The site on this putative pterin-4-alpha-carbinolamine dehydratase from Verrucomicrobiota poses a chemical problem in two parts. A largely nonpolar helix offers a surface to cover with side chains, while the strand beside it exposes backbone groups that need hydrogen-bond partners. A 94-residue minibinder had to accommodate both at once. All the structures and binding effects described here came from computation, not from experiment.

Target sequence: MTTPLDSETIANALETLNGWDHRENKLSRQYVFDSFSAAIGCIVQMAFACEQANHHPEIYQVYNRLKIDLTTHDAGCQVTQKDLDLARAIEAVAQKQATA

Starting binder: DEEEEVPISWKSLKNLADLFREFGEEEVLKLFDLIAEFFKNNGYKGVSLEIVIAVVSKFLNPDYEVKFSSKEKKEQFEKALKYLREFFKKKKKQ

Backbone model:
């Protein structure tokens, strides 16, 4: 969980996580919602998943758009399995609310 | 499309959850959309969730106390709060 993953493992995992990419030692995703409130509602649902995982992304917001960055601080700000697992949970939540 | 991305703090999410619980998610989110529209129409590249939560909290609870880390955030708060109050004054008279 705190062990950095190699690039091949990350690339293989991302083949089933459309829209997520691996750059600058993090997993990144952007979402576009129908409205500001839809984006905020999605963030609240993501927060529950983050608390359950005890793992928290950097979330940036611009009106109806979100940028999600995931990395594991305890692993020297590198991508770990915790990041991949949370990315899948976030994507499941976002697919119910996003039109991106 | 040079909008400014604004980081979201986890403390802000807790404050949002409290606001939802006290006043109802639907009502709070409608106010959020009005504030976001105000900022977008006035040329702001973005607005932090912290400011939006503070505006709605103060609008719904006049005794709410708020502090800001910068003069810019305080001005954004005051302008948005004034807009929201005037918006509902016009609605009430319709």
């Amino acid at each position: 969980m705190t062990t950095p993953l190699d690039s091949e493992t990350i690339a293989n995992a991302l083949e089933t996580l459309n829209g997520w990419d691996h750059r600058e030692n993090k997993l990144s995703r952007q979402y576009v919602f129908d409205s500001f409130s839809a984006a905020i509602g999605c963030i609240v649902q993501m927060a529950f998943a983050c608390e359950q995982a005890n793992h928290h992304p950097e979330i940036y917001q611009v009106y109806n758009r979100l940028k999600i960055d995931l990395t594991t601080h305890d692993a020297g700000c590198q991508v770990t399995q915790k990041d991949l697992d949370l990315a899948r949970a976030i994507e499941a939540v976002a697919q119910k609310q996003a039109t991106a | 499309d040079e909008e400014e991305e604004v980081p979201i703090s986890w403390k802000s999410l807790k404050n949002l959850a409290d606001l939802f619980r006290e006043f109802g998610e639907e009502e709070v989110l409608k106010l959020f959309d009005l504030i976001a529209e105000f900022f977008k129409n006035n040329g702001y590249k973005g607005v932090s969730l912290e400011i939006v939560i503070a505006v709605v909290s103060k609008f719904l609870n006049p005794d709410y106390e708020v502090k800001f880390s910068s003069k810019e955030k305080k001005e954004q708060f005051e302008k948005a709060l004034k807009y929201l109050r005037e918006f509902f004054k016009k609605k009430k008279k319709q």

At the start, the binder's N-terminal loop ran along the target strand, with V6 and I8 making backbone hydrogen bonds to the target's Q61 and I59. The binder's W10 lay among target residues A47, C50, H56, P57 and I59, and its helices covered the target helix around F36, I40 and V44. Each variant was built on the best design so far and compared with it.

## Variant 1: A36V

A36, in the binder's second helix, rested against the target's F36. Swapping it for valine made little predicted difference, and alanine stayed. Valine reached the target's Y63 as well, but the binder's D33 lost part of its hold on the target's S37, so gain and loss may have cancelled.

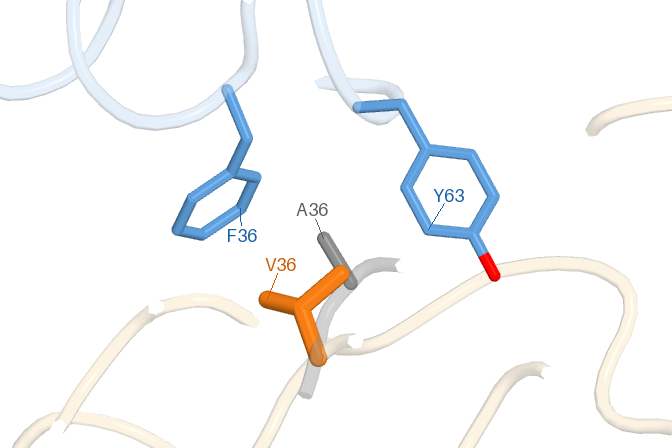
A36V beside target residues F36 and Y63, with the old side chain in gray, the new one in orange and the target's residues in blue. Each close-up shows one of several predicted models, with close polar atoms joined by dashes; the text counts only contacts that most of the models share.

## Variant 2: A17M

A17, in the first helix, had no lasting contact with the target. Replacing it with methionine was predicted to boost binding, and the swap was kept. M17 reached the target's V44 and F48, suggesting that its long, flexible side chain covered nonpolar surface that alanine was too short to use.

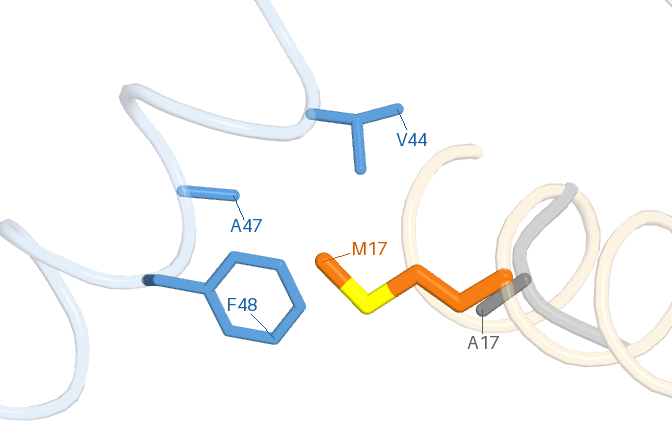
A17M with target residues V44, A47 and F48.

## Variant 3: E5P

In the N-terminal loop, E5 lay against the target's Y60 and V62 and formed a salt bridge with its K67. The proline variant was superior by the score and became the best design so far. P5 gave up the salt bridge and settled against Y60, Q61 and V62, while the binder's E3 traded its salt bridge with the target's R65 for a backbone hydrogen bond. Proline may have stiffened the loop in a shape that suited the strand.

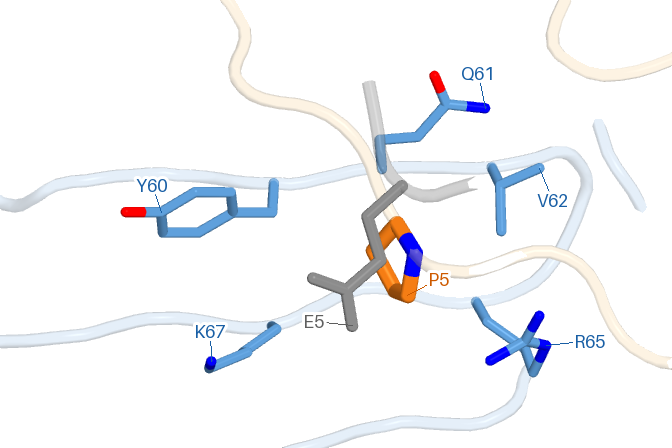
E5P with target residues Y60, Q61, V62, R65 and K67.

## Variant 4: E2D

The binder's E2 only grazed the target's R65. Shortening it to aspartate left predicted binding about level, and the swap was dropped. D2 kept the same charge and the same marginal contact, so there was probably little to gain or lose.

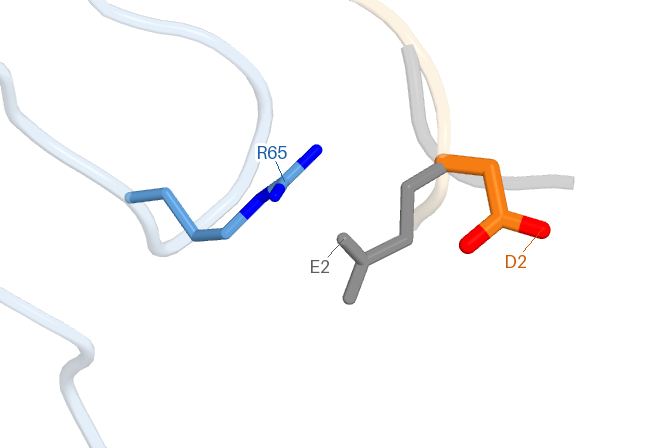
E2D near the target's R65.

## Variant 5: E25R

This swap reversed the charge of E25, a second-helix residue that brushed the target's G41 and Q45. The predicted effect was neutral, and glutamate remained. R25 did lie against G41 and hydrogen-bond to its backbone, but such a bond may barely repay the cost of displacing water and ordering a long side chain.

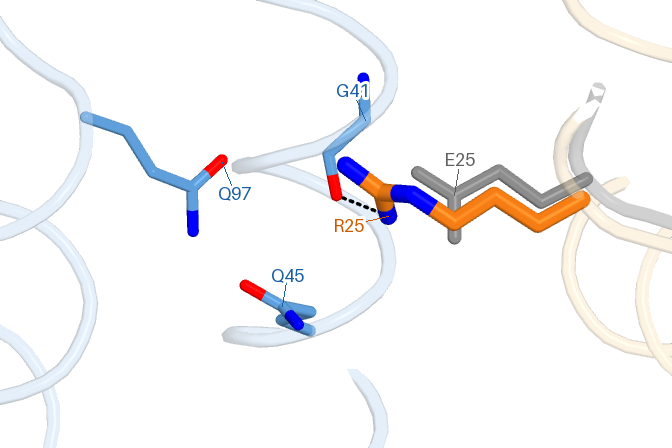
E25R with target residues G41, Q45 and Q97.

## Variant 6: M17W

The binder's M17, by now resting on the target's A47, F48 and E51, was changed to tryptophan. The variant underperformed badly in silico and was discarded. No reliable bound arrangement emerged, so its contacts could not be read. A rigid double ring may simply not fit where methionine can bend.

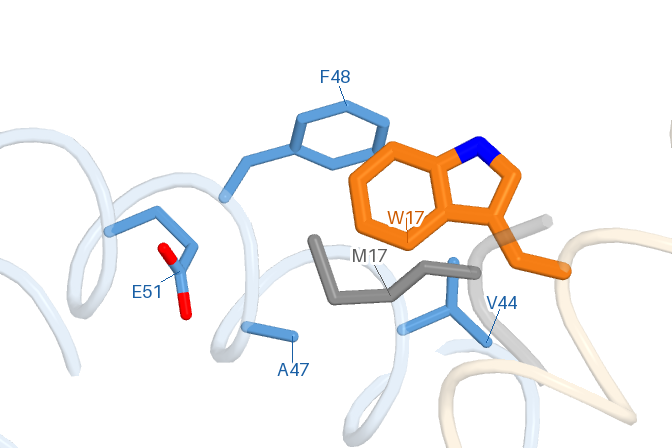
M17W with target residues V44, A47, F48 and E51.

## Variant 7: V6A, L13F and F32I

Three binder positions changed together. V6 paired with the backbone of the target's Q61, L13 touched its I59, and F32 covered its F36 and I40. The combination was predicted to diminish binding and was not kept.

F13 and I32 both touched more of the target helix, but A6 lost the pairing with Q61, and the binder's P5 and E3 also lost strand contacts. A loosened loop is a plausible cause, though no single swap can be blamed.

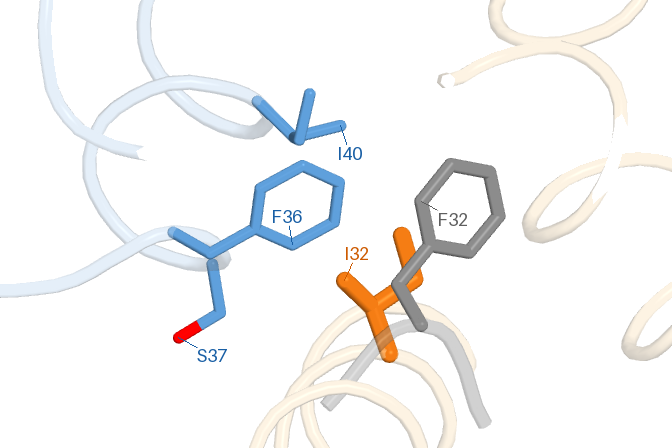
F32I with target residues F36, S37 and I40.

## Variant 8: L13F, M17E and E25I

Here the swaps fell on L13, next to the target's I59; M17, on its A47, F48 and E51; and E25, at the fringe of its G41 and Q45. The predicted effect was strongly negative, and all three were dropped. The model could not place this binder with confidence. Glutamate at position 17 would put a charge on nonpolar surface near the like-charged E51, but the other swaps may have contributed too.

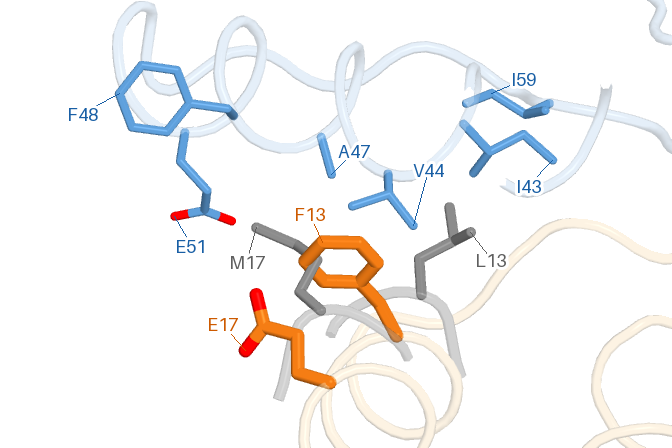
L13F and M17E with target residues I43, V44, A47, F48, E51 and I59.

## Variant 9: D1N and I35V

Neither D1, at the binder's tip, nor I35, in its second helix, made consistent contact with the target. With asparagine and valine in their places, the variant outperformed the best design so far in silico, and both swaps carried forward. N1 just reached the target's Y63 and R65, V35 stayed out of contact, and the binder's L49 picked up the target's F36. These small shifts do not clearly explain the gain.

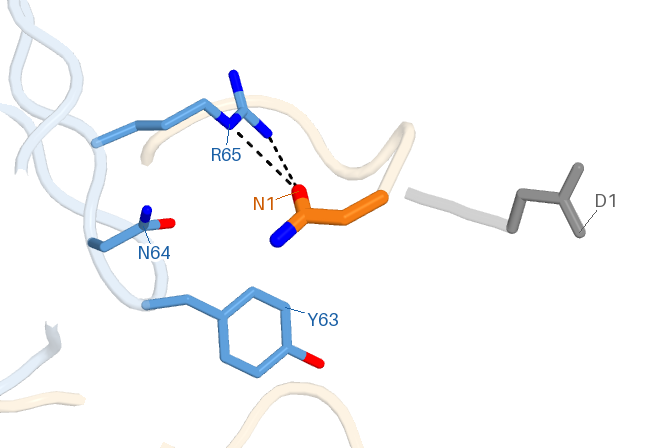
D1N near target residues Y63, N64 and R65, with the old binder laid onto the new pose.

## Variant 10: K14T, D33N and L49M

The binder's K14 formed a salt bridge with the target's E51, D33 hydrogen-bonded to its S37, and L49, in the third helix, sat against its F36, I40 and Q61. Swapping all three gave a design that was inferior by the score, so none stayed.

T14 lost the salt bridge and N33 only skimmed S37. M49 left F36, gaining the target's I43 and a backbone hydrogen bond to Q61. The losses may have outweighed the gains, but their separate costs are unknown.

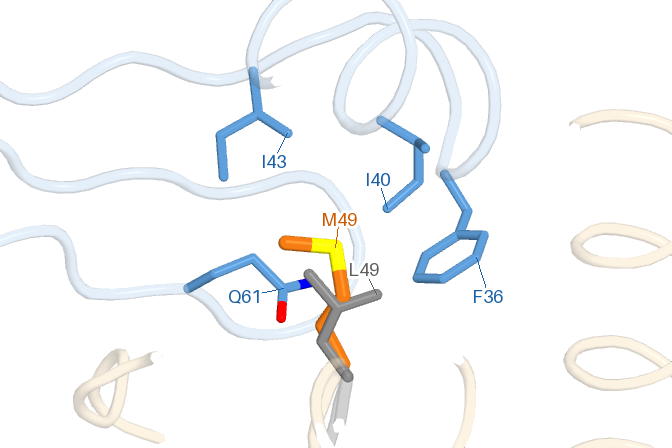
L49M with target residues F36, I40, I43 and Q61.

## Variant 11: I8V

I8 paired with the backbone of the target's I59 and leaned on its Q61. Trimming it to valine neither helped nor hurt appreciably in silico, and isoleucine was retained. V8 lost the Q61 contact but kept the backbone pairing, probably because both branched residues suit an extended chain.

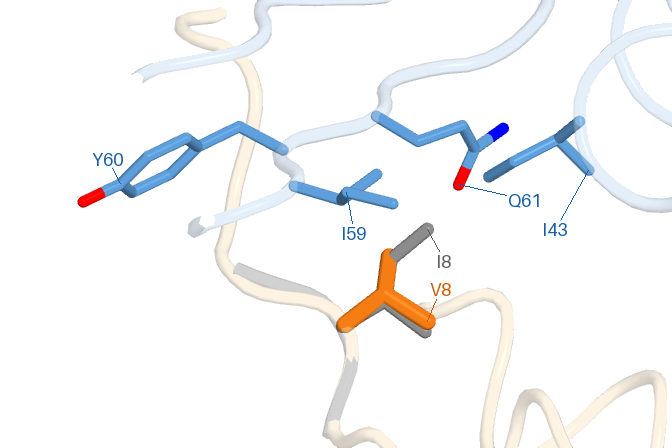
I8V with target residues I43, I59, Y60 and Q61.

## Variant 12: L13I

The binder's L13, in contact with the target's I59, was swapped for its isomer isoleucine. The two designs were about even by the score, so leucine stayed. I13 touched the target's I43 as well as I59, but a side chain of the same size and chemistry apparently filled the space no better.

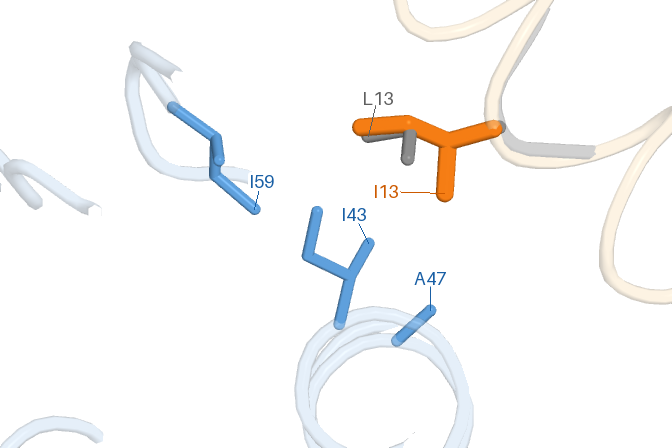
L13I with target residues I43, A47 and I59.

## Variant 13: I8W

Tryptophan next replaced I8, the loop residue alongside the target's I59 and Q61. This was predicted to diminish binding, and it was set aside. W8 kept the backbone pairing, reached the target's I40 and I43, and hydrogen-bonded to Q61. However, the binder's E3, P5 and L13 lost their contacts with the target's R65, Q61 and I59, respectively. The large ring seems to have made room for itself at its neighbors' expense.

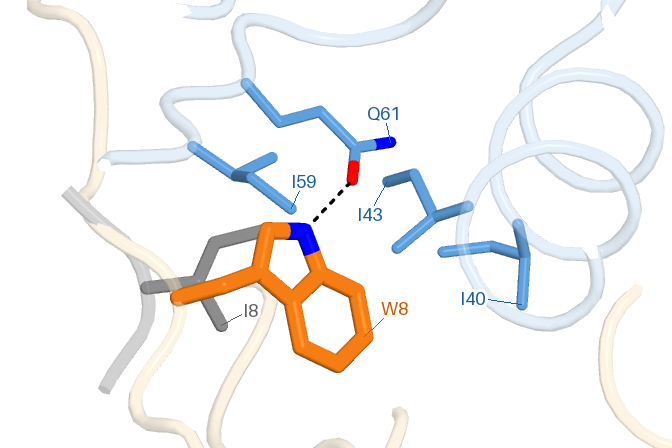
I8W with target residues I40, I43, I59 and Q61.

## Variant 14: L16F, K45Q and L49A

Before these swaps, the binder's L16 touched the target's V44, K45 had no regular partner, and L49 met the target's F36, I40 and Q61. Together, their predicted effect was negative, and the variant was rejected.

F16 added the target's I40, Q45 grazed its Y63, and A49 no longer reached Q61. The binder's L13, F20 and L29 also shifted or lost contacts. Enlarging one nonpolar residue while shrinking another may have upset how the helices sat.

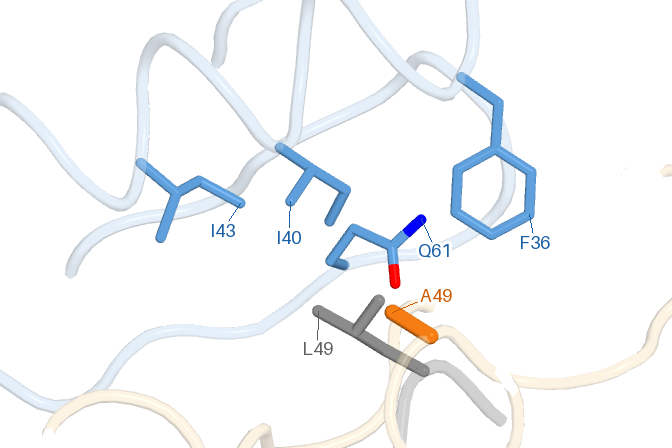
L49A with target residues F36, I40, I43 and Q61.

## Variant 15: P7K, D33S and A36E

The binder's P7 lay on the target's Y60, D33 hydrogen-bonded to its S37, and A36 touched its F36. The three swaps together were predicted to boost binding, making this the best design so far.

K7 stayed on Y60 and formed a salt bridge with the target's E58. S33 gave up the hydrogen bond, while E36 remained against F36. Lysine suits its spot, with a hydrocarbon stem for the ring and a positive tip for the acid, but its share of the gain was not isolated.

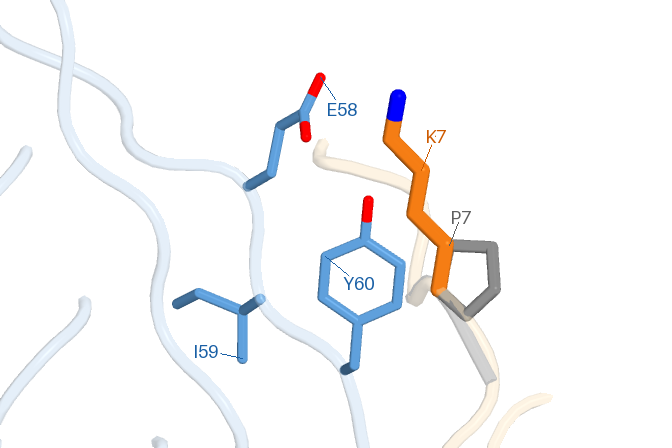
P7K with target residues E58, I59 and Y60.

## Variant 16: E3D and R21L

The binder's E3 made a backbone hydrogen bond to the target's R65, and R21 lay against its F48. Changing them to aspartate and leucine had no clear predicted effect, so neither swap was adopted. L21 still touched F48. D3 kept the R65 bond and added a hydrogen bond to the target's Y63, but the binder's N1 lost its contacts with both, which looks like an even trade.

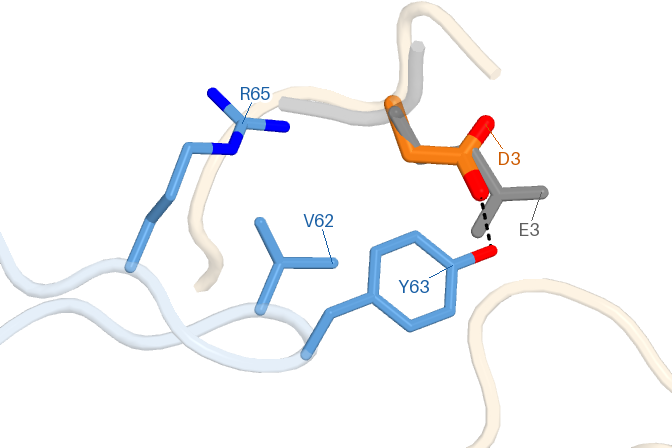
E3D with target residues V62, Y63 and R65.

## Variant 17: E4P

E4, in the binder's loop, made only glancing contact with the target's V62. Proline performed about the same in silico and was not carried forward. P4 was just as peripheral, and any stiffening it provided apparently mattered little here.

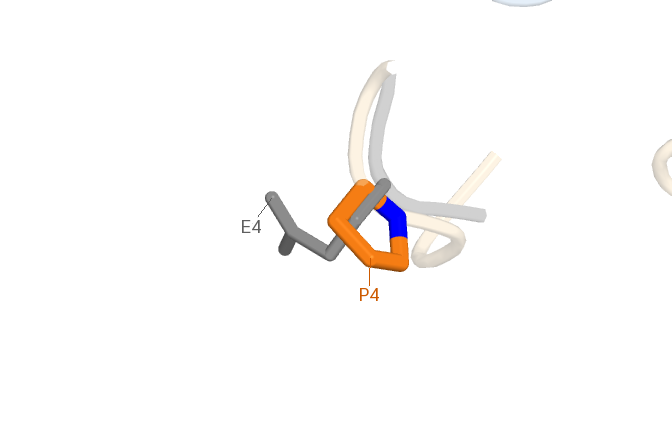
E4P, with no target residue close enough to be drawn.

## Variant 18: E36I

The binder's E36, resting on the target's F36, was swapped for isoleucine. The variant was far inferior by the score, and glutamate stayed. I36 still touched F36, but the binder's I8 lost its packing against the target's I59, and its F20 and L29 lost the target's G41. Isoleucine's branched bulk may have shifted the binder. Valine had been tolerated here in an earlier background, though, so the size of the drop is not well explained.

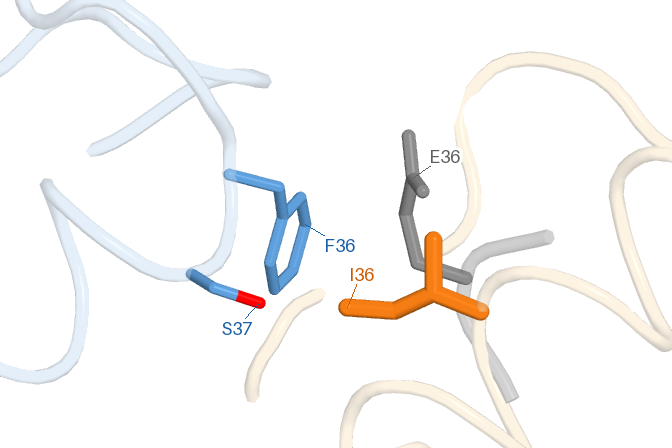
E36I with target residues F36 and S37.

## What this target wants

The best design overall was variant 15, carrying D1N, E5P, P7K, A17M, D33S, I35V and A36E. It outperformed the starting binder in silico by a wide margin, and its interface was predicted with confidence.

Final binder: NEEEPVKISWKSLKNLMDLFREFGEEEVLKLFSLVEEFFKNNGYKGVSLEIVIAVVSKFLNPDYEVKFSSKEKKEQFEKALKYLREFFKKKKKQ

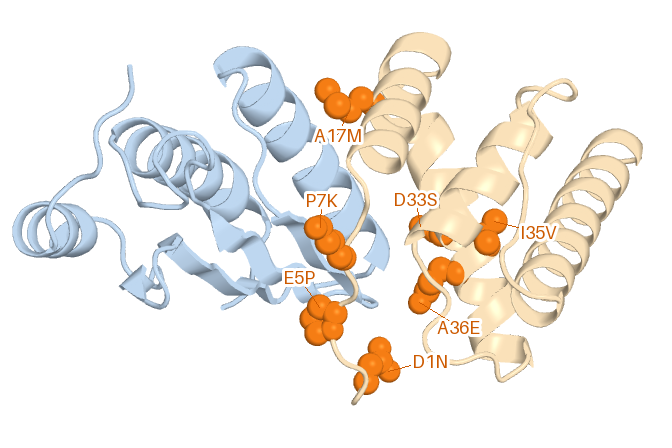
The final complex, with the target in pale blue, the binder in pale orange and the side chains that differ from the start as orange spheres.

Along the target strand, the predictions favor an extended loop whose positions 6 and 8 pair with the backbone of Q61 and I59. They favor proline at binder position 5 and a modest branched residue, isoleucine or valine, at 8. Lysine at 7, facing the target's E58, belonged to a successful combination.

On the target helix, they favor a flexible nonpolar residue at binder position 17, with methionine covering A47 and F48, and accept leucine or isoleucine at 13. The binder's L16, F20, L29, F32, L49 and V52 covered the stretch from the target's F36 to V44, and its K14 paired with the target's E51, though none was tested alone. The binder's W10, lodged between the target's helix and strand, was never varied.

The predictions argue against tryptophan at binder positions 8 and 17 and isoleucine at 36. Less certainly, they also disfavor phenylalanine at 13, an acid at 17 and replacing L49, which were tried only in combinations. Extra contacts alone were a poor guide to predicted binding, especially when they came at the cost of the loop's fit along the strand.